# Side-chain swaps in a minibinder against a bacterial ACT domain

The target was an amino acid-binding ACT domain-containing protein from Alteromonadaceae.

Target sequence: MTHTINLIAQSRPETMERVLRVVRHRGFALNAVEMKNCDQSNTVNIQLTVSGERPISNLEHQLKKLYDVTELELNSALSQSAVAMNA

Starting binder sequence: SNYVAPPVNAGVSLSITFKDNVLTIRVGDKTETFDEKTFKSLAETGEAVYEPEDNLYYARVRVGNVEFDIVVRIEDGKLELLMLKPIYVLLNQ

Co-folded model of the target and the binder:
């Protein structure tokens, strides 16, 4: 199963390396990555496309724990399933 | 290696895309692409280190004023990105 994760992190020399290492250590295959620095805000935007059979929440939680990560958003298509709960 | 500074503090536009076995690095107006042939060519010229036990290619490349450490595994025409570290070069004063 393939997932897309968008995260914003502080731009430090080790930040990108740590993100990619977490993906590998949690057992996900890295299908794609896009990394862009943001203006003068000292941050980077990282979009990860990963695949694996383990629950994506394991990866999401570990990425959120990284000191430099300030925001993280999982593929919003999964959020649409929660709408049926309120019907 | 002789580097200091995070990428953003240099005021340099940095974009990195890895997709479909191709790594593309853009720094400012400079763009370089890296695929299987590129890494093998770098190893043949001695500009990258080939580690045969695990089919690893260790490359240190420069795009614009930014130096990158890259590690990939290449098997059966597939490129696996294992490590990418963008590093600024101090010598561009």
């Amino acid at each position: 199963m393939t997932h897309t994760i968008n995260l914003i992190a502080q731009s430090r020399p080790e930040t990108m390396e740590r993100v990619l290492r977490v993906v590998r250590h949690r057992g996900f295959a890295l299908n794609a990555v896009e990394m862009k620095n943001c203006d003068q805000s000292n941050t980077v935007n990282i979009q990860l496309t990963v695949s694996g059979e383990r629950p994506i929440s394991n990866l999401e939680h570990q990425l959120k724990k990284l000191y430099d990560v300030t925001e993280l958003e999982l593929n919003s298509a999964l959020s649409q399933s929660a709408v049926a709960m309120n019907a | 290696s002789n580097y200091v500074a995070p990428p953003v503090n240099a005021g340099v536009s940095l974009s990195i895309t890895f997709k479909d076995n191709v790594l593309t690095i853009r720094v400012g107006d400079k763009t370089e692409t890296f695929d299987e042939k590129t890494f093998k060519s770098l190893a043949e010229t001695g500009e990258a280190v080939y580690e045969p036990e695990d089919n690893l290619y260790y490359a240190r490349v420069r795009v614009g004023n930014v130096e990158f450490d890259i590690v990939v595994r290449i098997e059966d025409g597939k490129l696996e990105l294992l490590m990418l570290k963008p590093i600024y070069v101090l010598l561009n004063q």

All structures and binding outcomes here are computed predictions, with no laboratory measurement behind them.

Design 1. The swaps V12A and L81R were made in the starting binder. Val12, in a loop, had a backbone hydrogen bond to the target's Asn37, while Leu81, on a strand, grazed the target's Val33. The variant ranked far worse, and the start remained the working design. No reliable binding arrangement emerged. Placing a charged arginine beside a hydrophobic residue may have been costly, though the shortening at position 12 could also have contributed.

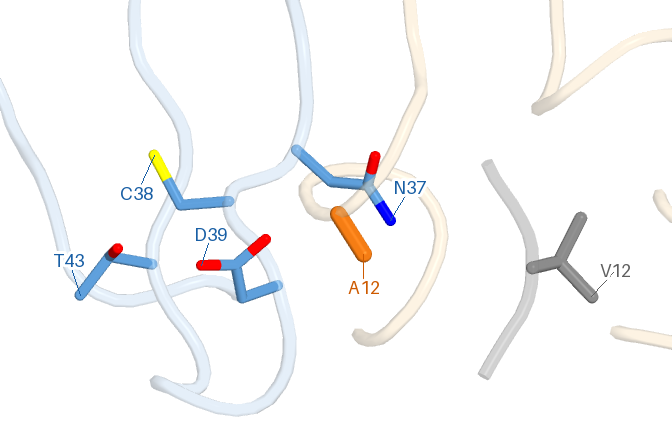
The V12A swap overlaid on the earlier pose near target Asn37 and Asp39, with the old side chain gray, the new one orange and target residues blue. The close-ups each come from a single predicted structure, whose polar contacts are dashed; only those that persist from model to model count as bonds in the text.

Design 2. P7G was paired with L81T. The binder's loop residue Pro7 lightly touched the target's Ser11, as Leu81 did the target's Val33. This pair also ranked far worse and was dropped. The binder could not be placed on the target with confidence. Glycine loosens a loop that proline restrains, and threonine offers less hydrophobic surface than leucine, so either swap was a plausible cause.

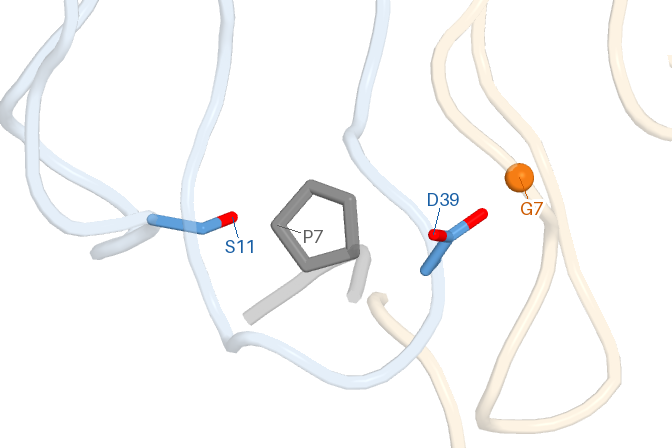
The P7G swap overlaid on the earlier pose, with target Ser11 and Asp39.

Design 3. The swaps were L14V and L84E. Leu14, on the binder's first strand, paired its backbone with the target's Asn37 and lay against that residue. Leu84 brushed the target's helix at Met16, Glu17 and Leu20. A large fall in predicted affinity ruled the pair out. With no dependable pose, the explanation was tentative: glutamate would bring a negative charge near two hydrophobic side chains and the already acidic Glu17.

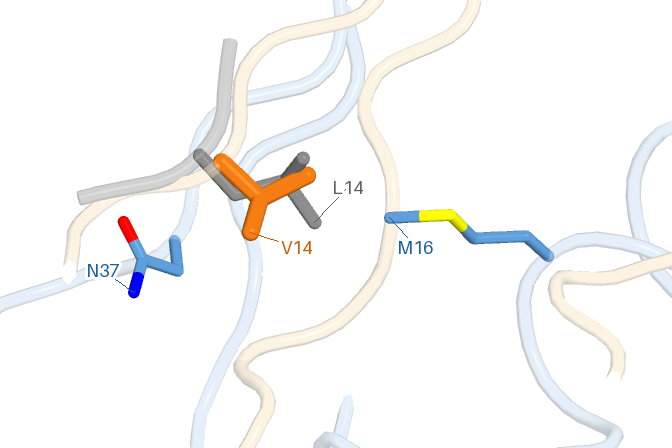
The L14V swap overlaid on the earlier pose, with target Met16 and Asn37.

Design 4. T17V and K85R altered two binder strands. Thr17 had made slight contact with the target's Val33 and Glu34, and Lys85 with its Pro13 and Glu17. The result ranked better and became the working design. Val17 now rested against Glu34, while Arg85 lay against the target's Glu14 and formed a salt bridge with Glu17. Valine suits a strand, and arginine's broad charged tip suits neighboring carboxylates, so both may have helped.

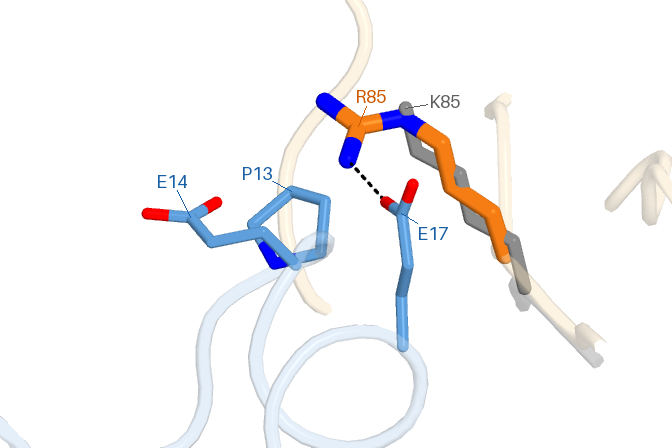
The K85R swap with target Pro13, Glu14 and Glu17.

Design 5. F18M was combined with P86I. The binder's Phe18 shared a backbone hydrogen bond with the target's Val33 and pressed against it, and Pro86 sat on the target's Pro13. These swaps were expected to reduce affinity sharply, so design 4 stayed in place. No trustworthy complex was obtained. Both new side chains were hydrophobic, which suggested that the shape or rigidity of at least one original ring mattered.

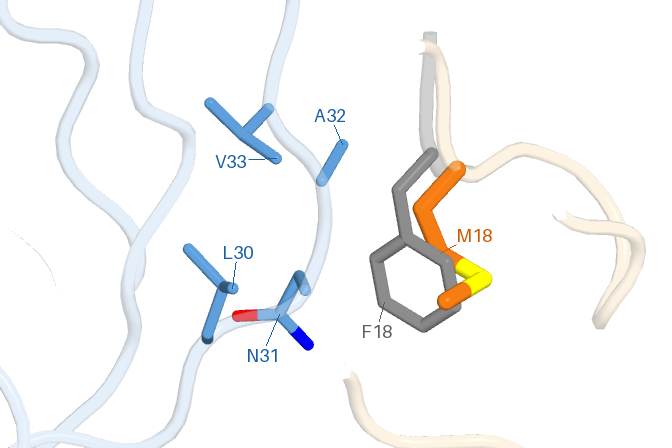
The F18M swap overlaid on the earlier pose, with target Leu30 through Val33.

Design 6. P6Y and P86V replaced two binder prolines near the target's Pro13, which Pro6 grazed and Pro86 contacted closely. The design ranked worse and was set aside. Tyr6 still only grazed Pro13, while Val86 kept the close contact and added a backbone hydrogen bond. Other contacts appeared, but the binder's Arg85 lost its hold on the target's Glu14. The added bonding may not have repaid the loss of proline rigidity.

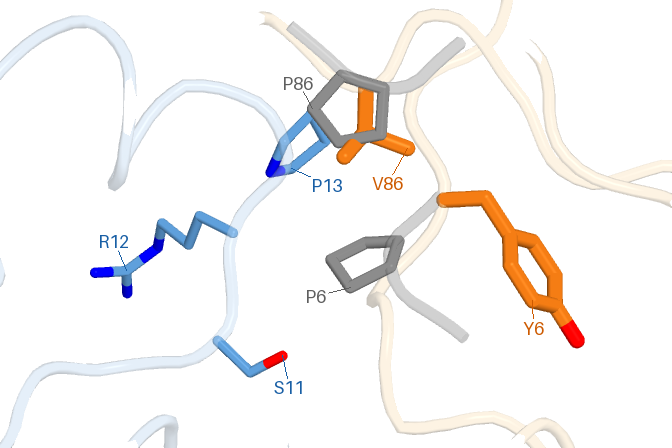
The P86V and P6Y swaps with target Ser11, Arg12 and Pro13.

Design 7. The next swaps were V17M and L84V. In the working design, Val17 lay against the target's Glu34 and Leu84 against its Met16. Predicted affinity declined, and neither swap was kept. Both new residues made only glancing contacts, and the binder's Arg85 again left the target's Glu14. Methionine probably fitted the strand less snugly than valine, and valine at position 84 may have been too small.

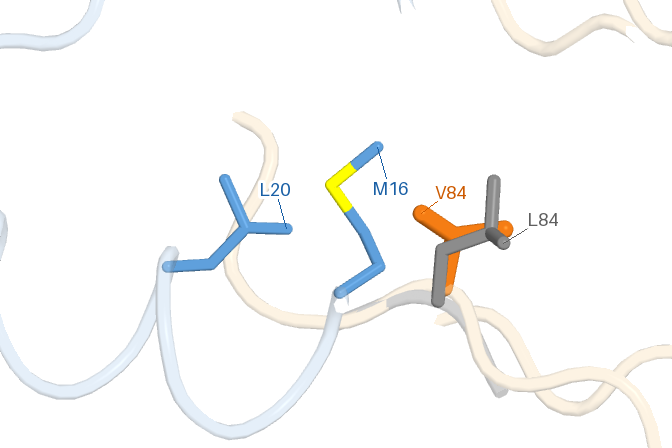
The L84V swap with target Met16 and Leu20.

Design 8. P6D and L84H were tested together. The binder's Pro6 had been in light contact with the target's Pro13, and Leu84 in firm contact with its Met16. The variant ranked far below design 4 and was discarded. Its position on the target was too uncertain to assign contacts. A polar histidine ring probably suited this hydrophobic patch poorly, although the aspartate could not be excluded as a cause.

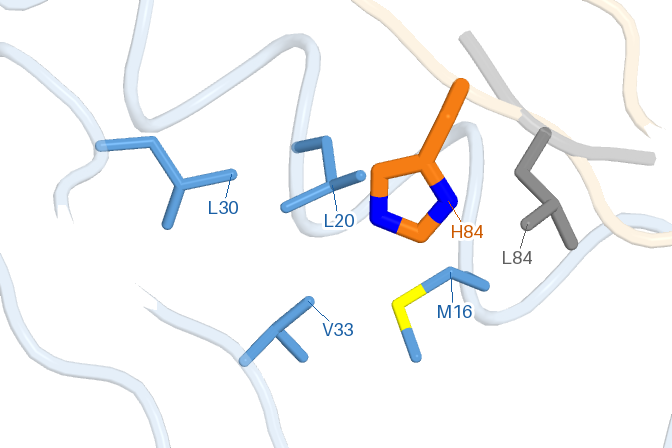
The L84H swap with target Met16, Leu20, Leu30 and Val33.

Design 9. L14D accompanied L84I. The binder's Leu14 lay against the target's Met35 and hydrogen bonded through its backbone to Asn37, while Leu84 leaned on the target's Met16. The pair was expected to enhance affinity, making this the working design. Asp14 kept the backbone pairing but gave up Met35 and approached the like-charged target Asp39. Ile84 touched the helix only lightly. In the binder's loop, Gly11 gained a hydrogen bond to the target's Ser11 as Val12 lost its bond to Asn37. These mixed changes did not explain the gain.

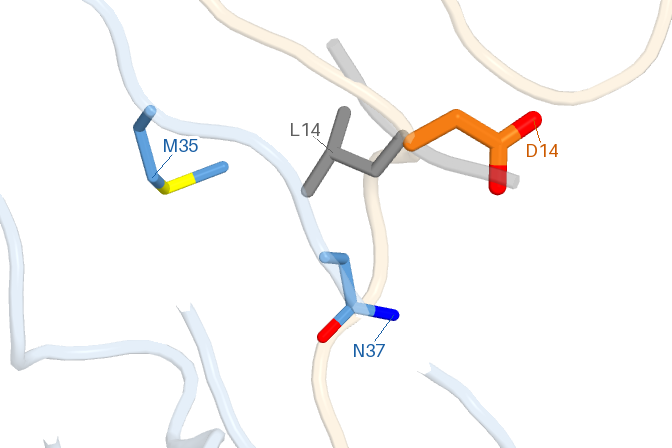
The L14D swap with target Met35 and Asn37.

Design 10. N9R was joined by S13V. Asn9, in the binder's loop, had hydrogen bonds to the target's Arg12 and Asn42, and Ser13 skimmed the target's Met35 and Asn37. The ranking was essentially unchanged, so design 9 was retained. Arg9 lost both bonds, and the binder's Gly11 lost its bond to the target's Ser11, but Val13 settled against Met35. New hydrophobic contact may have offset the polar losses.

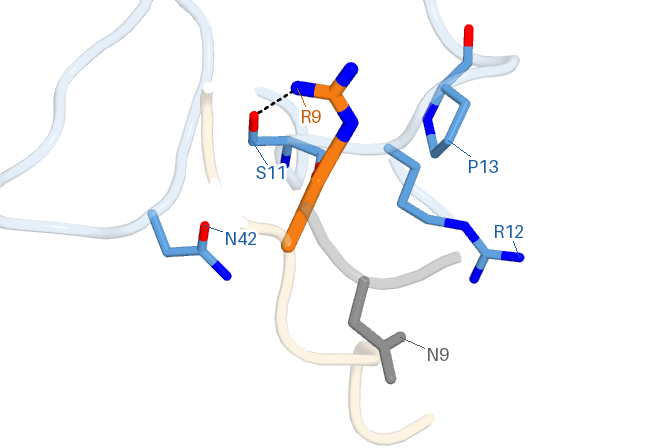
The N9R swap with target Ser11, Arg12, Pro13 and Asn42.

Design 11. P7Q and I16Q introduced two glutamines. The binder's Pro7 had grazed the target's Pro13. Ile16 had nestled against the target's Met16 and Met35 and paired its backbone with the latter. This design ranked worse and was not carried forward. The binder shifted on the target, Gln7 found no lasting partner, and Gln16 kept only the backbone bond. An amide was probably a poor substitute for a hydrophobic group beside two methionines.

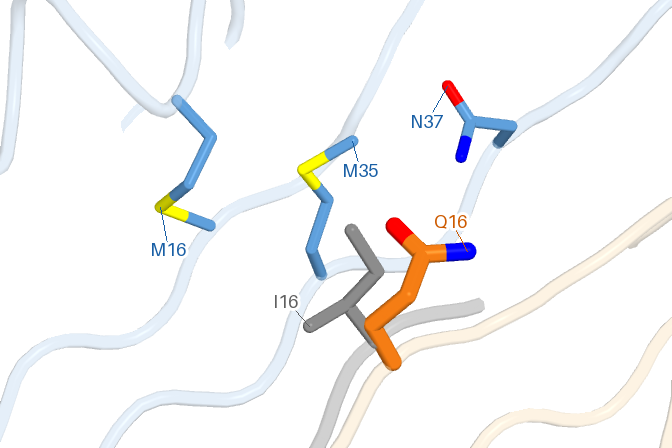
The I16Q swap with target Met16, Met35 and Asn37.

Design 12. The swaps were N9L and F18I. The binder's Asn9 hydrogen bonded to the target's Arg12 and Asn42, and Phe18 paired its backbone with the target's Val33. Predicted affinity dropped steeply, leaving design 9 in place. No convincing pose was found. Since design 10 had tolerated the loss of Asn9, and design 5 had also suffered without Phe18, suspicion fell on the missing aromatic ring, though neither swap was tested alone.

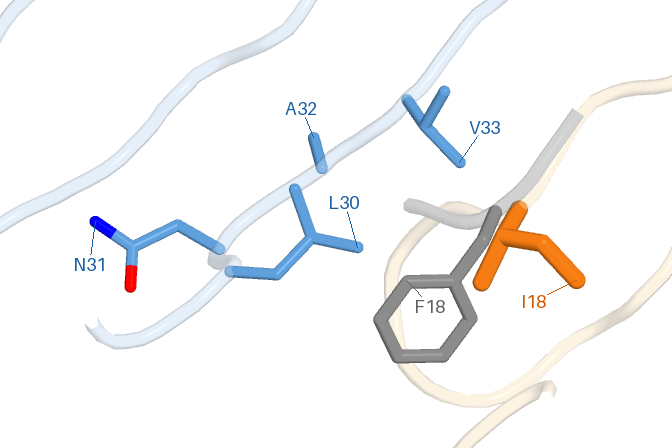
The F18I swap overlaid on the earlier pose, with target Leu30 through Val33.

Design 13. V8I was made with R85N. The binder's Val8 lightly touched the target's Arg12 and Pro13, while Arg85 lay against the target's Glu17 and formed a salt bridge with it. The pair ranked worse and was rejected. Ile8 made similarly faint contacts, now with the target's Ser11 and Asn42. Asn85 still touched Glu17, but a neutral side chain cannot form a salt bridge, which was the likeliest cost.

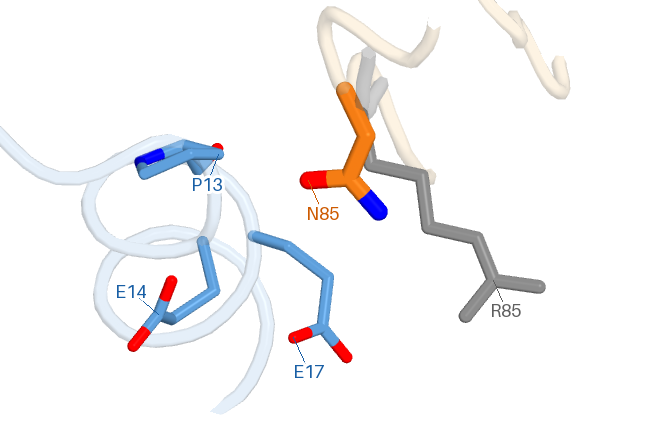
The R85N swap with target Pro13, Glu14 and Glu17.

Design 14. V17I and V66I each added one carbon to a binder strand residue. Val17 rested on the target's Glu34, and Val66 had no persistent target contact. Little change in affinity was predicted, and design 9 remained the working design. Ile17 preserved the Glu34 contact, Ile66 stayed clear of the target, and some loop contacts rearranged. Position 17 apparently accepted either of these β-branched hydrophobic residues.

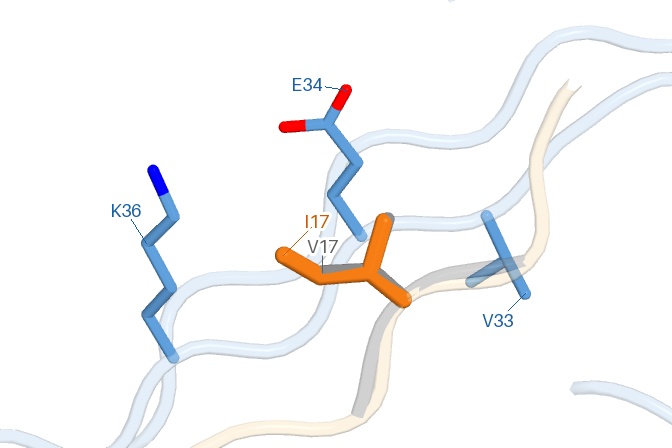
The V17I swap with target Val33, Glu34 and Lys36.

Design 15. Y58H and L90Y changed a strand residue and a loop residue of the binder, neither in steady contact with the target. The variant ranked better and took over as the working design. The new side chains made no steady contact either. Elsewhere, the binder's Ala10 and Gly11 gained backbone-to-backbone bonds with the target's Ser11, while Arg85 lost its salt bridge to the target's Glu17. Any benefit was presumably indirect, perhaps through the binder's own fold.

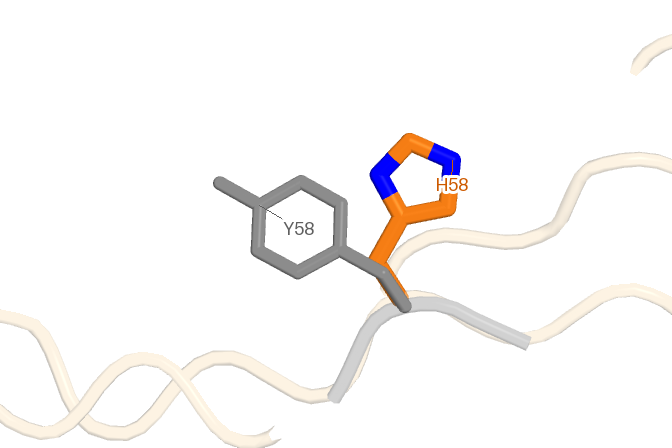
The Y58H swap, with no target residue close enough to be drawn.

Design 16. M83Y and I84N altered adjacent binder residues. Both had brushed the target's Glu17 and Leu20, and Ile84 also its Met16. The swaps were expected to reduce affinity and were not adopted. Tyr83 pressed against Glu17, while Asn84 kept only light contacts. The binder's Arg85 no longer lay against Glu17, and Gly11 lost its backbone pairing with the target's Ser11. Tyrosine may have displaced the arginine, or asparagine may have been too polar for the patch.

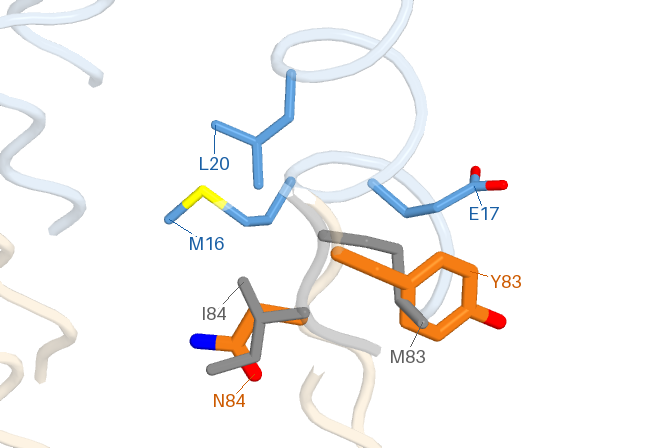
The I84N and M83Y swaps with target Met16, Glu17 and Leu20.

Design 17. K19R was paired with T33V. The binder's Lys19 grazed the target's Ala32, and Thr33 had no stable contact with the target. The design ranked worse, so design 15 was kept. Val33 of the binder remained out of contact, but Arg19 lay against Ala32 and formed a salt bridge with the target's Glu34. Meanwhile, the binder's loop lost contacts at Pro6, Asn9 and Gly11. Those losses may have outweighed the new ion pair.

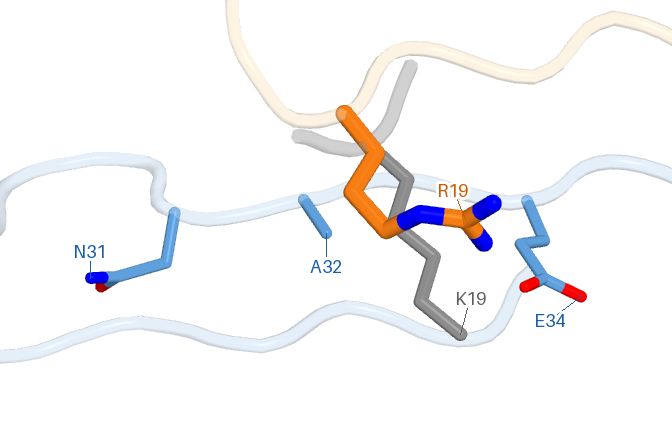
The K19R swap with target Asn31, Ala32 and Glu34.

Design 15 was the best overall. It carried T17V, K85R, L14D, L84I, Y58H and L90Y, ranked far better than the start, and had a confidently predicted interface.

Final binder sequence: SNYVAPPVNAGVSDSIVFKDNVLTIRVGDKTETFDEKTFKSLAETGEAVYEPEDNLYHARVRVGNVEFDIVVRIEDGKLELLMIRPIYVYLNQ

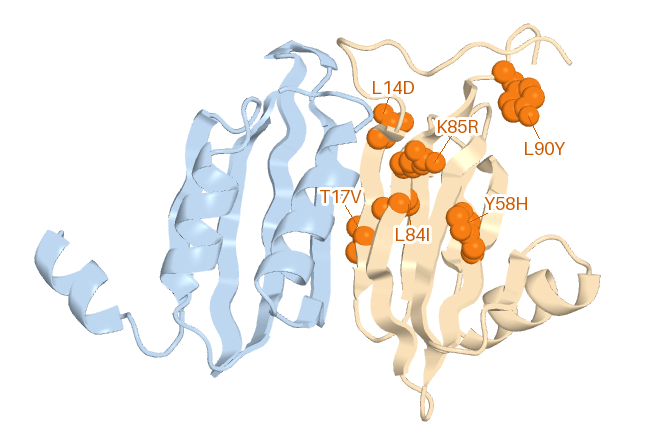
The final complex, with the target pale blue, the binder pale orange and side chains that differ from the start as orange spheres.

Because swaps were always paired, preferences at single positions remained inferences. The predictions favored a binder strand whose positions 14, 16 and 18 paired their backbones with the target's Asn37, Met35 and Val33. Along that strand, they favored a hydrophobic residue at 16 against the target's Met16 and Met35, valine or isoleucine at 17 against its Glu34, and phenylalanine at 18. Position 14 accepted aspartate despite the target's nearby Asp39.

Facing the target's helix, the preferred binder residues were leucine at 81 against Leu20, leucine or isoleucine at 84 near Met16, and arginine at 85 against Glu17, although its salt bridge was absent from the final model. The backbone of binder Leu82 bonded to the target's Arg24. Binder prolines 6 and 86 both met the target's Pro13, and loop positions 9 to 11 supplied backbone bonds to its Asn42 and Ser11.

The predictions argued against polar or charged residues at binder positions 16, 81 and 84, and against replacing Phe18 or the prolines at 6, 7 and 86. They also disfavored designs that gained one contact while giving up several others.